# Side-chain replacements in a minibinder against a family I36 peptidase inhibitor

A protein surface that mixes aromatic rings with charged groups poses a chemical problem: a partner must cover the nonpolar atoms without stripping water from charges that it cannot satisfy. The target here, a family I36 peptidase inhibitor from Amycolatopsis, presented such a surface on its β-strands and adjoining loops.

Target sequence: MLNKLRYGAALAAMGLATTIGTPATAQAASTLVAERHCAAAAWCDVGFYSYGGPLVIESDVSGGANVAIKSYISSSDCFRYGMVNDAPLNWACQSPGYGDRYALVGLADENGAWQSMYIKVYRV

Starting sequence of the 68-residue helical minibinder: QSVKEMSKDEKMYQLRQVSRKEKSKPNPSEEKLKLVARLVLILLFTDGPISEKDNNQVVALIEDFLNQ

The two are predicted to dock like this:
Amino acid sequence: MLNKLRYGAALAAMGLATTIGTPATAQAASTLVAERHCAAAAWCDVGFYSYGGPLVIESDVSGGANVAIKSYISSSDCFRYGMVNDAPLNWACQSPGYGDRYALVGLADENGAWQSMYIKVYRV
Amino acid sequence: QSVKEMSKDEKMYQLRQVSRKEKSKPNPSEEKLKLVARLVLILLFTDGPISEKDNNQVVALIEDFLNQ
């Protein structure tokens, strides 16, 4: 039930230690620094602290009408457009600036079906 | 200092706080939450100045929030 997939991937949160004998998980090049999932939403956002280095952002919207979406990092020139039916947007922000920030994804149509969304921020 | 002088990012930040506060109430106003969501999305998708009507609504919501 829990892991029909192989056990040693991705999961190491809370109680499971990463072992030296698990090379695939030891090769992660980026660090997840913020994540949020929103149900039945028009927009979803998560706050984080930026140290000024490059970020990779994963933003996704699913479950409703195929309208435009936009994702961005506050106080920066970093944004990415997409559509609900696209695969998750994986995009980079090279110069997010130093300090408190938030990442956000939102729909173009607030009157449409409100949808499932998530956003993840990785430090590279 | 004044709400009218806030940048787009500052208005977005404040509207997000308005939404969070409203959602935490025992009886949240769906009408207010829909209005806030509409304005957040307008700010997000409009590259230049938003309409005077929409901006007045943004300013009013934020002023009410900050002056409570």

The binder's first two helices faced a site containing the target's aromatic W43, Y72, Y102 and W114 and its charged R36, D45, K70 and E110. Every structure and every judgment of binding below came from computation rather than experiment. Each mutant was made from the best design so far, called the template, and compared with it.

## A37R

Binder residue A37, in helix 2, lay against the target's W114 and was replaced with arginine. The mutant was predicted to be a far worse binder than the template. It could not be placed on the target with confidence, possibly because a long, charged side chain did not fit where a methyl group had been.

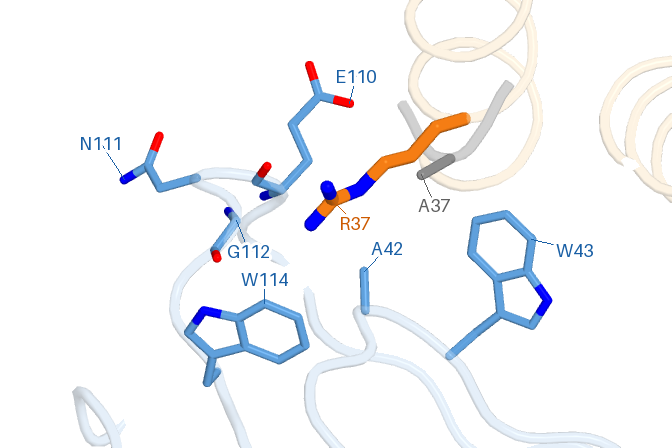
A37R is shown with the old side chain in gray, the new one in orange, and target residues including W43, E110 and W114 in blue. Only one of the repeated predictions is pictured each time, with dashes for its possible hydrogen bonds; some don't hold up in repeat predictions, and the text doesn't count them.

## M12I

In helix 1, isoleucine replaced M12, which rested on the target's Y72. The computed verdict was detrimental. No reliable binding geometry emerged; isoleucine branches at its β-carbon and may have followed the ring less easily than flexible methionine.

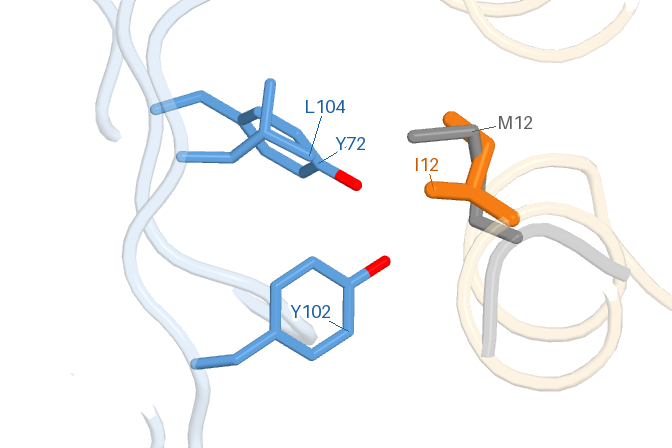
M12I is shown with target residues Y72, Y102 and L104.

## V40K and A60D

Lysine replaced V40, a helix 2 residue touching the target's W43, while aspartate replaced A60, which sat in helix 3 without a persistent target contact. Predicted affinity fell sharply, and the binder's placement became uncertain. A charge at a nonpolar contact was a plausible cause, although the two replacements were not separated.

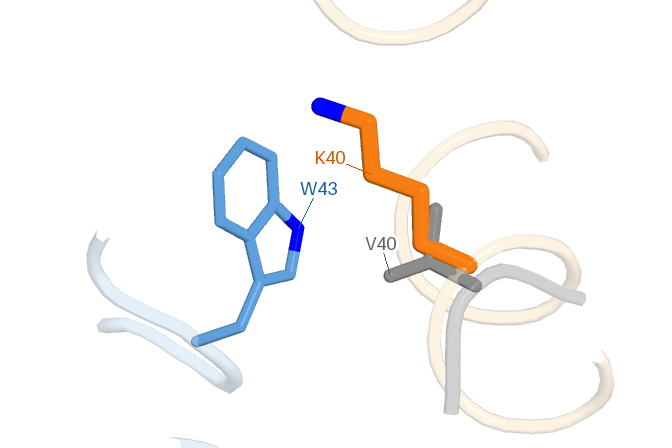
V40K is shown beside target residue W43.

## V40S

The same valine on the target's W43 was next changed to serine alone. This mutant was modelled as a much poorer binder than the template and had no dependable docking arrangement. Together with the lysine result, this suggested that the indole ring needed a nonpolar partner at position 40.

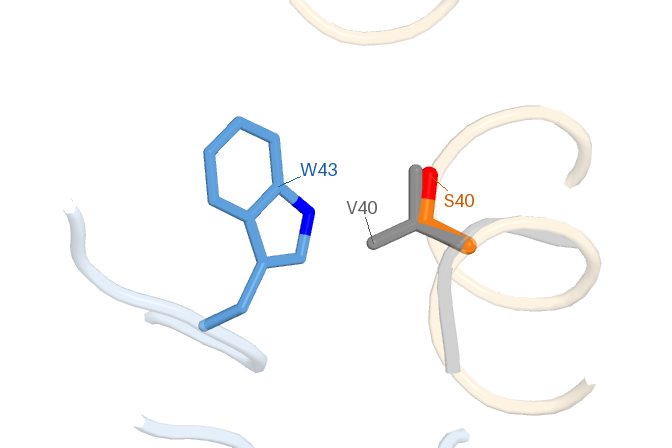
V40S is shown beside target residue W43, with the mutant superimposed on the template's pose.

## L41A

L41, in helix 2, contacted the target's A42, G106 and L107 and was shortened to alanine. The replacement was computed to be highly beneficial, and this mutant became the template.

A41 settled against the target's A108. Elsewhere, binder D9 gained a hydrogen bond to target Y72 and binder L33 reached target W114, although binder F45 lost contact with target G106. Leucine had probably been too bulky here, so that trimming it let the helices seat better.

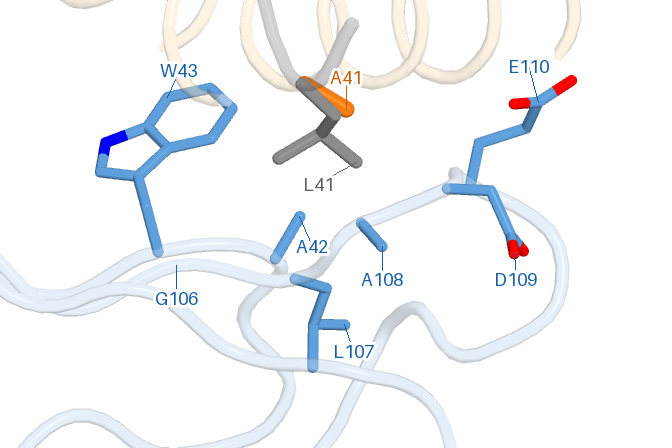
L41A is shown with target residues including A42, G106, L107 and A108.

## A41V

The new A41, resting on the target's A108, was enlarged to valine. Predicted affinity dropped steeply, and no trustworthy complex was obtained. Since alanine outperformed both valine and leucine, the space apparently suited only a small side chain.

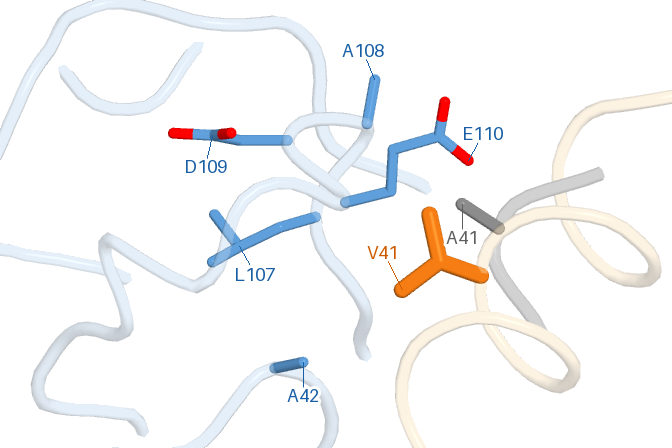
A41V is shown with target residues including A42, L107 and A108.

## D9T

Threonine replaced D9 in helix 1. The aspartate had touched the target's S74 and hydrogen-bonded to its Y72 and S75, with a backbone hydrogen bond to its Y102 as well. The mutant was expected to bind far more weakly than the template. T9 made no lasting target contact, suggesting that a hydroxyl could not sustain the network organized around a carboxylate.

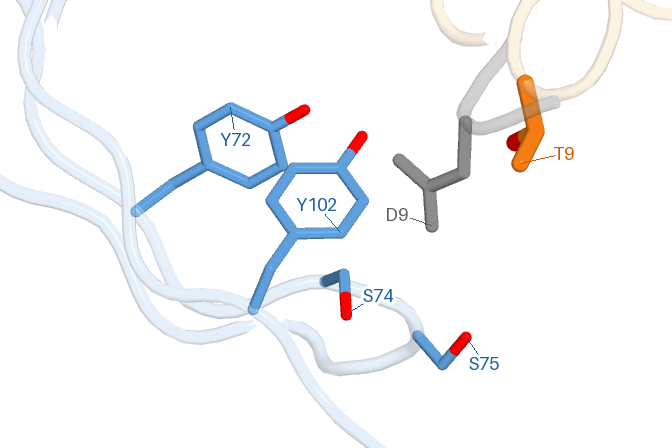
D9T is shown with target residues Y72, S74, S75 and Y102.

## V40K and L44M

Lysine again replaced V40 on the target's W43, now with methionine in place of L44. That helix 2 leucine had contacted the target's K70, Y72, L104 and G106 and made a backbone hydrogen bond to K70. The calculation judged the pair strongly detrimental and left the binding mode unresolved. V40K had already appeared in a poor mutant, so little could be inferred about methionine.

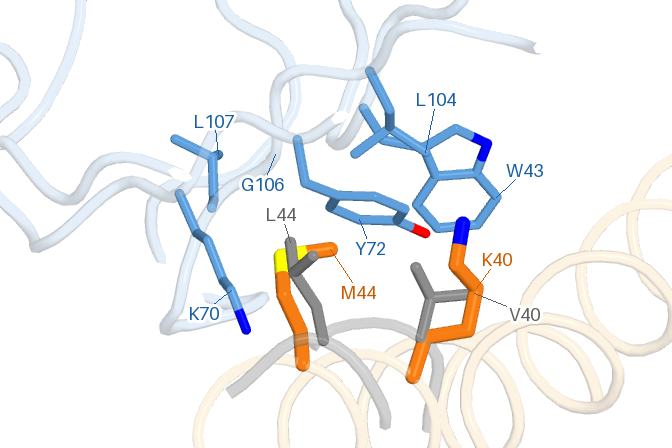
V40K and L44M are shown with target residues including W43, K70, Y72 and L104.

## R38V

R38, in helix 2, lay against the target's E110 and was changed to valine. Predicted affinity went down. V38 still touched E110, but binder L33 and A41 lost their respective contacts with target W114 and A108. Losing a positive charge near the glutamate, or valine's lower helix propensity, may have shifted helix 2.

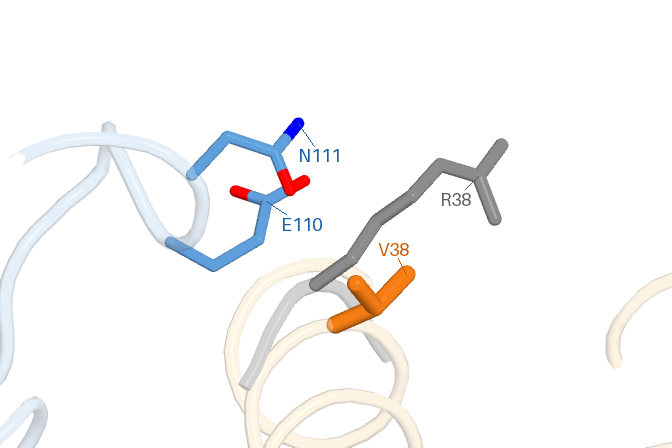
R38V is shown with target residues E110 and N111.

## Y13I and R38E

Isoleucine replaced Y13 of helix 1, which only grazed the target's Y102, and glutamate replaced R38 beside the target's E110. The model made this a far worse binder than the template.

I13 packed against Y102, while E38 brought its negative charge close to that of E110. Binder D9 lost its hydrogen bond to target Y72, and binder L33 left target W114. Repulsion was a likely contributor, consistent with R38V, but the share due to Y13I remained unknown.

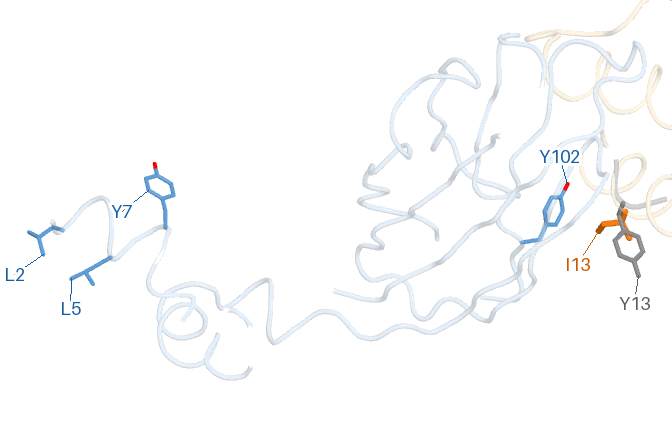
Y13I is shown with target residues L2, L5, Y7 and Y102.

## R20E and L33R

R20, in helix 1 near the like-charged target R36, became glutamate, and L33, in helix 2 on target W114, became arginine. The computed effect was severely detrimental.

E20 formed a salt bridge with R36 and R33 still touched W114, but binder A41 and F45 lost their respective contacts with target A108 and A68. An exposed salt bridge competes with water and may not have repaid the lost packing. Neither replacement could be blamed individually.

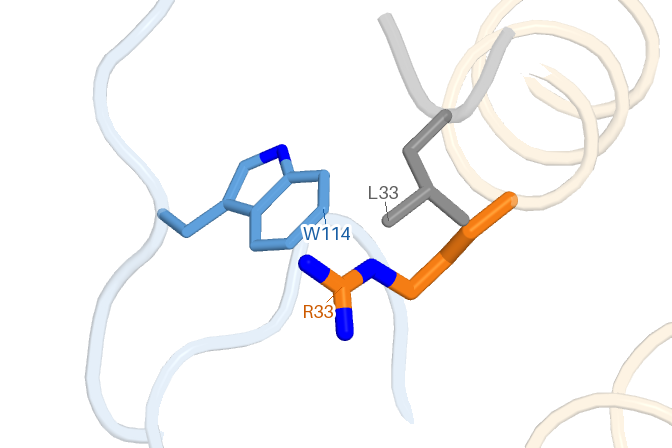
L33R is shown beside target residue W114.

## L33I and A37G

Isoleucine replaced L33 on the target's W114, and glycine replaced A37, which in this template brushed the target's A42, W43 and E110. Expected affinity declined greatly. I33 scarcely reached W114, G37 only skimmed W43, and binder A41 lost contact with target A108. Poorer packing and glycine's tendency to loosen helices could both have contributed.

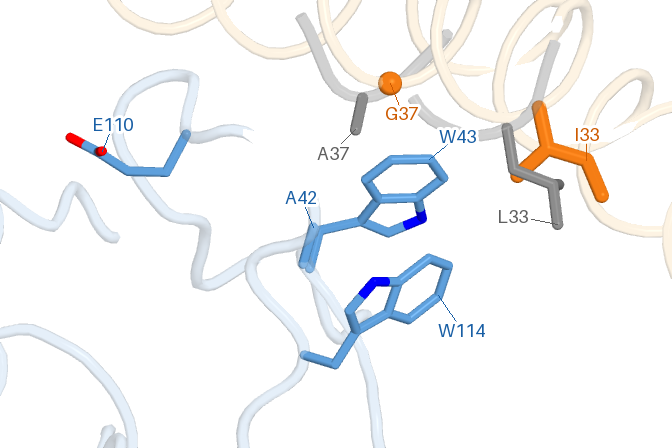
L33I and A37G are shown with target residues A42, W43, E110 and W114.

## R16M and F65Y

Methionine replaced R16 of helix 1, which lay against the target's W43, D45 and Y102 and formed a salt bridge with D45. Tyrosine replaced F65 of helix 3, which had no regular target contact. The mutant was predicted to be a far better binder and became the template, retaining L41A.

M16 gave up the salt bridge but kept those neighbors and added target L104. Binder D9 and Y13 also gained packing against target Y72 and Y102, respectively. A flexible, uncharged chain plausibly suited this largely nonpolar patch. Y65 still made no regular contact, which pointed toward M16 as the cause, although no mutant isolated it.

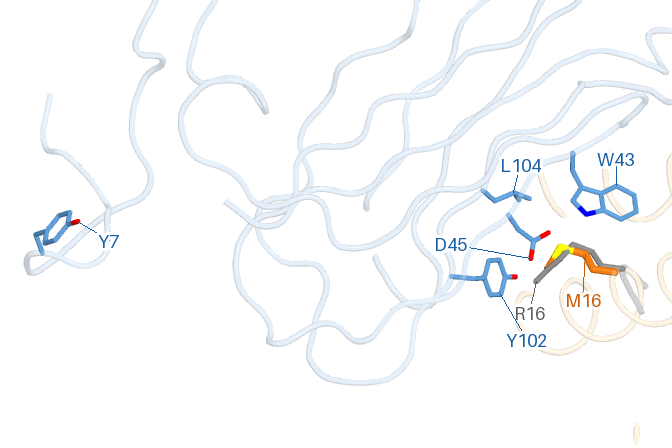
R16M is shown with target residues including W43, D45, Y102 and L104.

## D9L

Leucine replaced D9, which now touched the target's Y72 and S74 and made hydrogen bonds involving its Y72, S75 and Y102. The modelled result was strongly detrimental. L9 retained only packing on Y72. In helix 2, E30 lost a hydrogen bond to target W114, K34 left that ring, and A37 left target E110. As with threonine, loss of the polar network probably unsettled the wider interface.

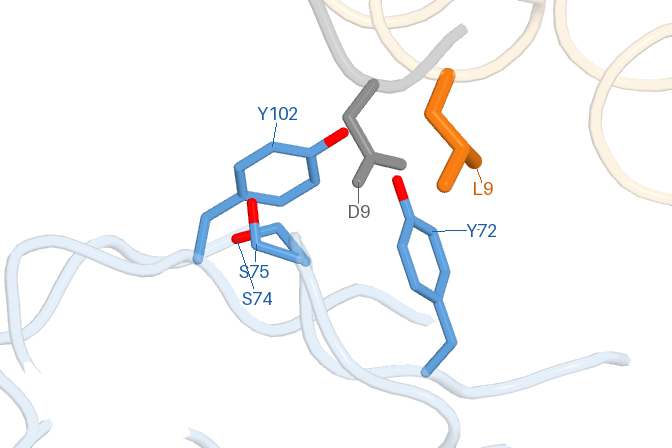
D9L is shown with target residues Y72, S74, S75 and Y102.

## M16L

M16, lying among the target's W43, D45, Y102 and L104, was changed to leucine. Predicted affinity fell a long way. L16 touched the same residues, but binder D9 and M12 no longer packed against target Y72, and binder E30 lost its hydrogen bond to target W114. The local contacts did not explain the result; leucine's branching may have tilted the binder.

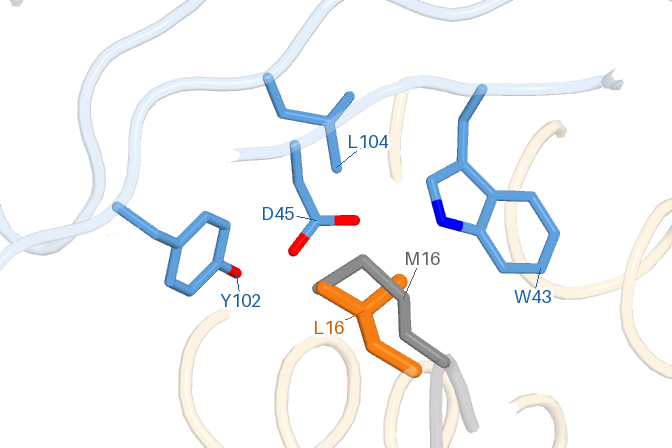
M16L is shown with target residues W43, D45, Y102 and L104.

## S19I

S19, in helix 1 against the target's W43, was replaced with isoleucine. The mutant was computed to bind much less well than the template. I19 still touched W43, but binder D9 lost packing on target Y72, while target W114 lost its hydrogen bond with binder E30 and its contact with binder K34. The added bulk perhaps displaced the helices.

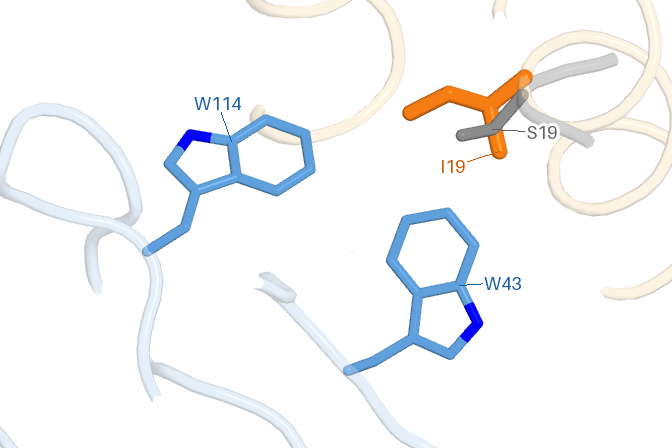
S19I is shown with target residues W43 and W114.

## The design with L41A, R16M and F65Y

The best design overall carried L41A, R16M and F65Y. It had a confidently modelled interface and was predicted to bind far better than the starting design.

Final sequence: QSVKEMSKDEKMYQLMQVSRKEKSKPNPSEEKLKLVARLVAILLFTDGPISEKDNNQVVALIEDYLNQ

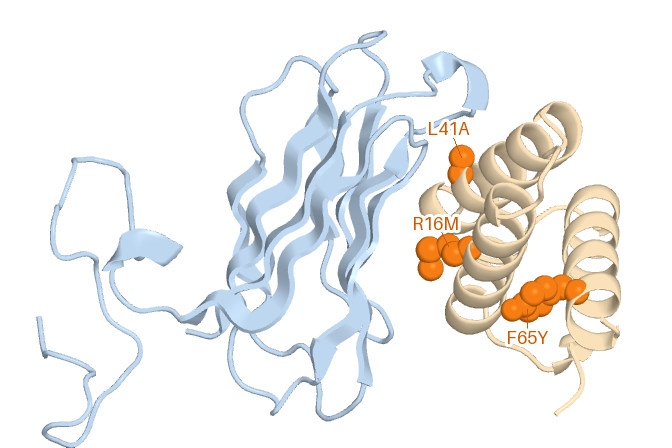
The final complex is shown with the target in pale blue, the binder in pale orange, and the side chains from L41A, R16M and F65Y as orange spheres.

In binder helix 1, the predictions favored aspartate at position 9 for hydrogen bonding around target Y72 and S75, methionines at 12 and 16 against the aromatic rings, and a small serine at 19. In helix 2, they favored nonpolar valine at 40 on target W43, alanines at 37 and 41, and arginine at 38 beside target E110. Binder E30, L33 and K34 covered target W114, while binder L44 and F45 covered the strands around target K70, although none of these was tested alone.

The predictions disfavored bulk at 19, 37 and 41, branched substitutes for the methionines, polar side chains at 40, and removal of the carboxylate at 9 or the positive charge at 38. Overall, they favored flexible nonpolar chains over this target's rings and small side chains wherever the helices came close to it.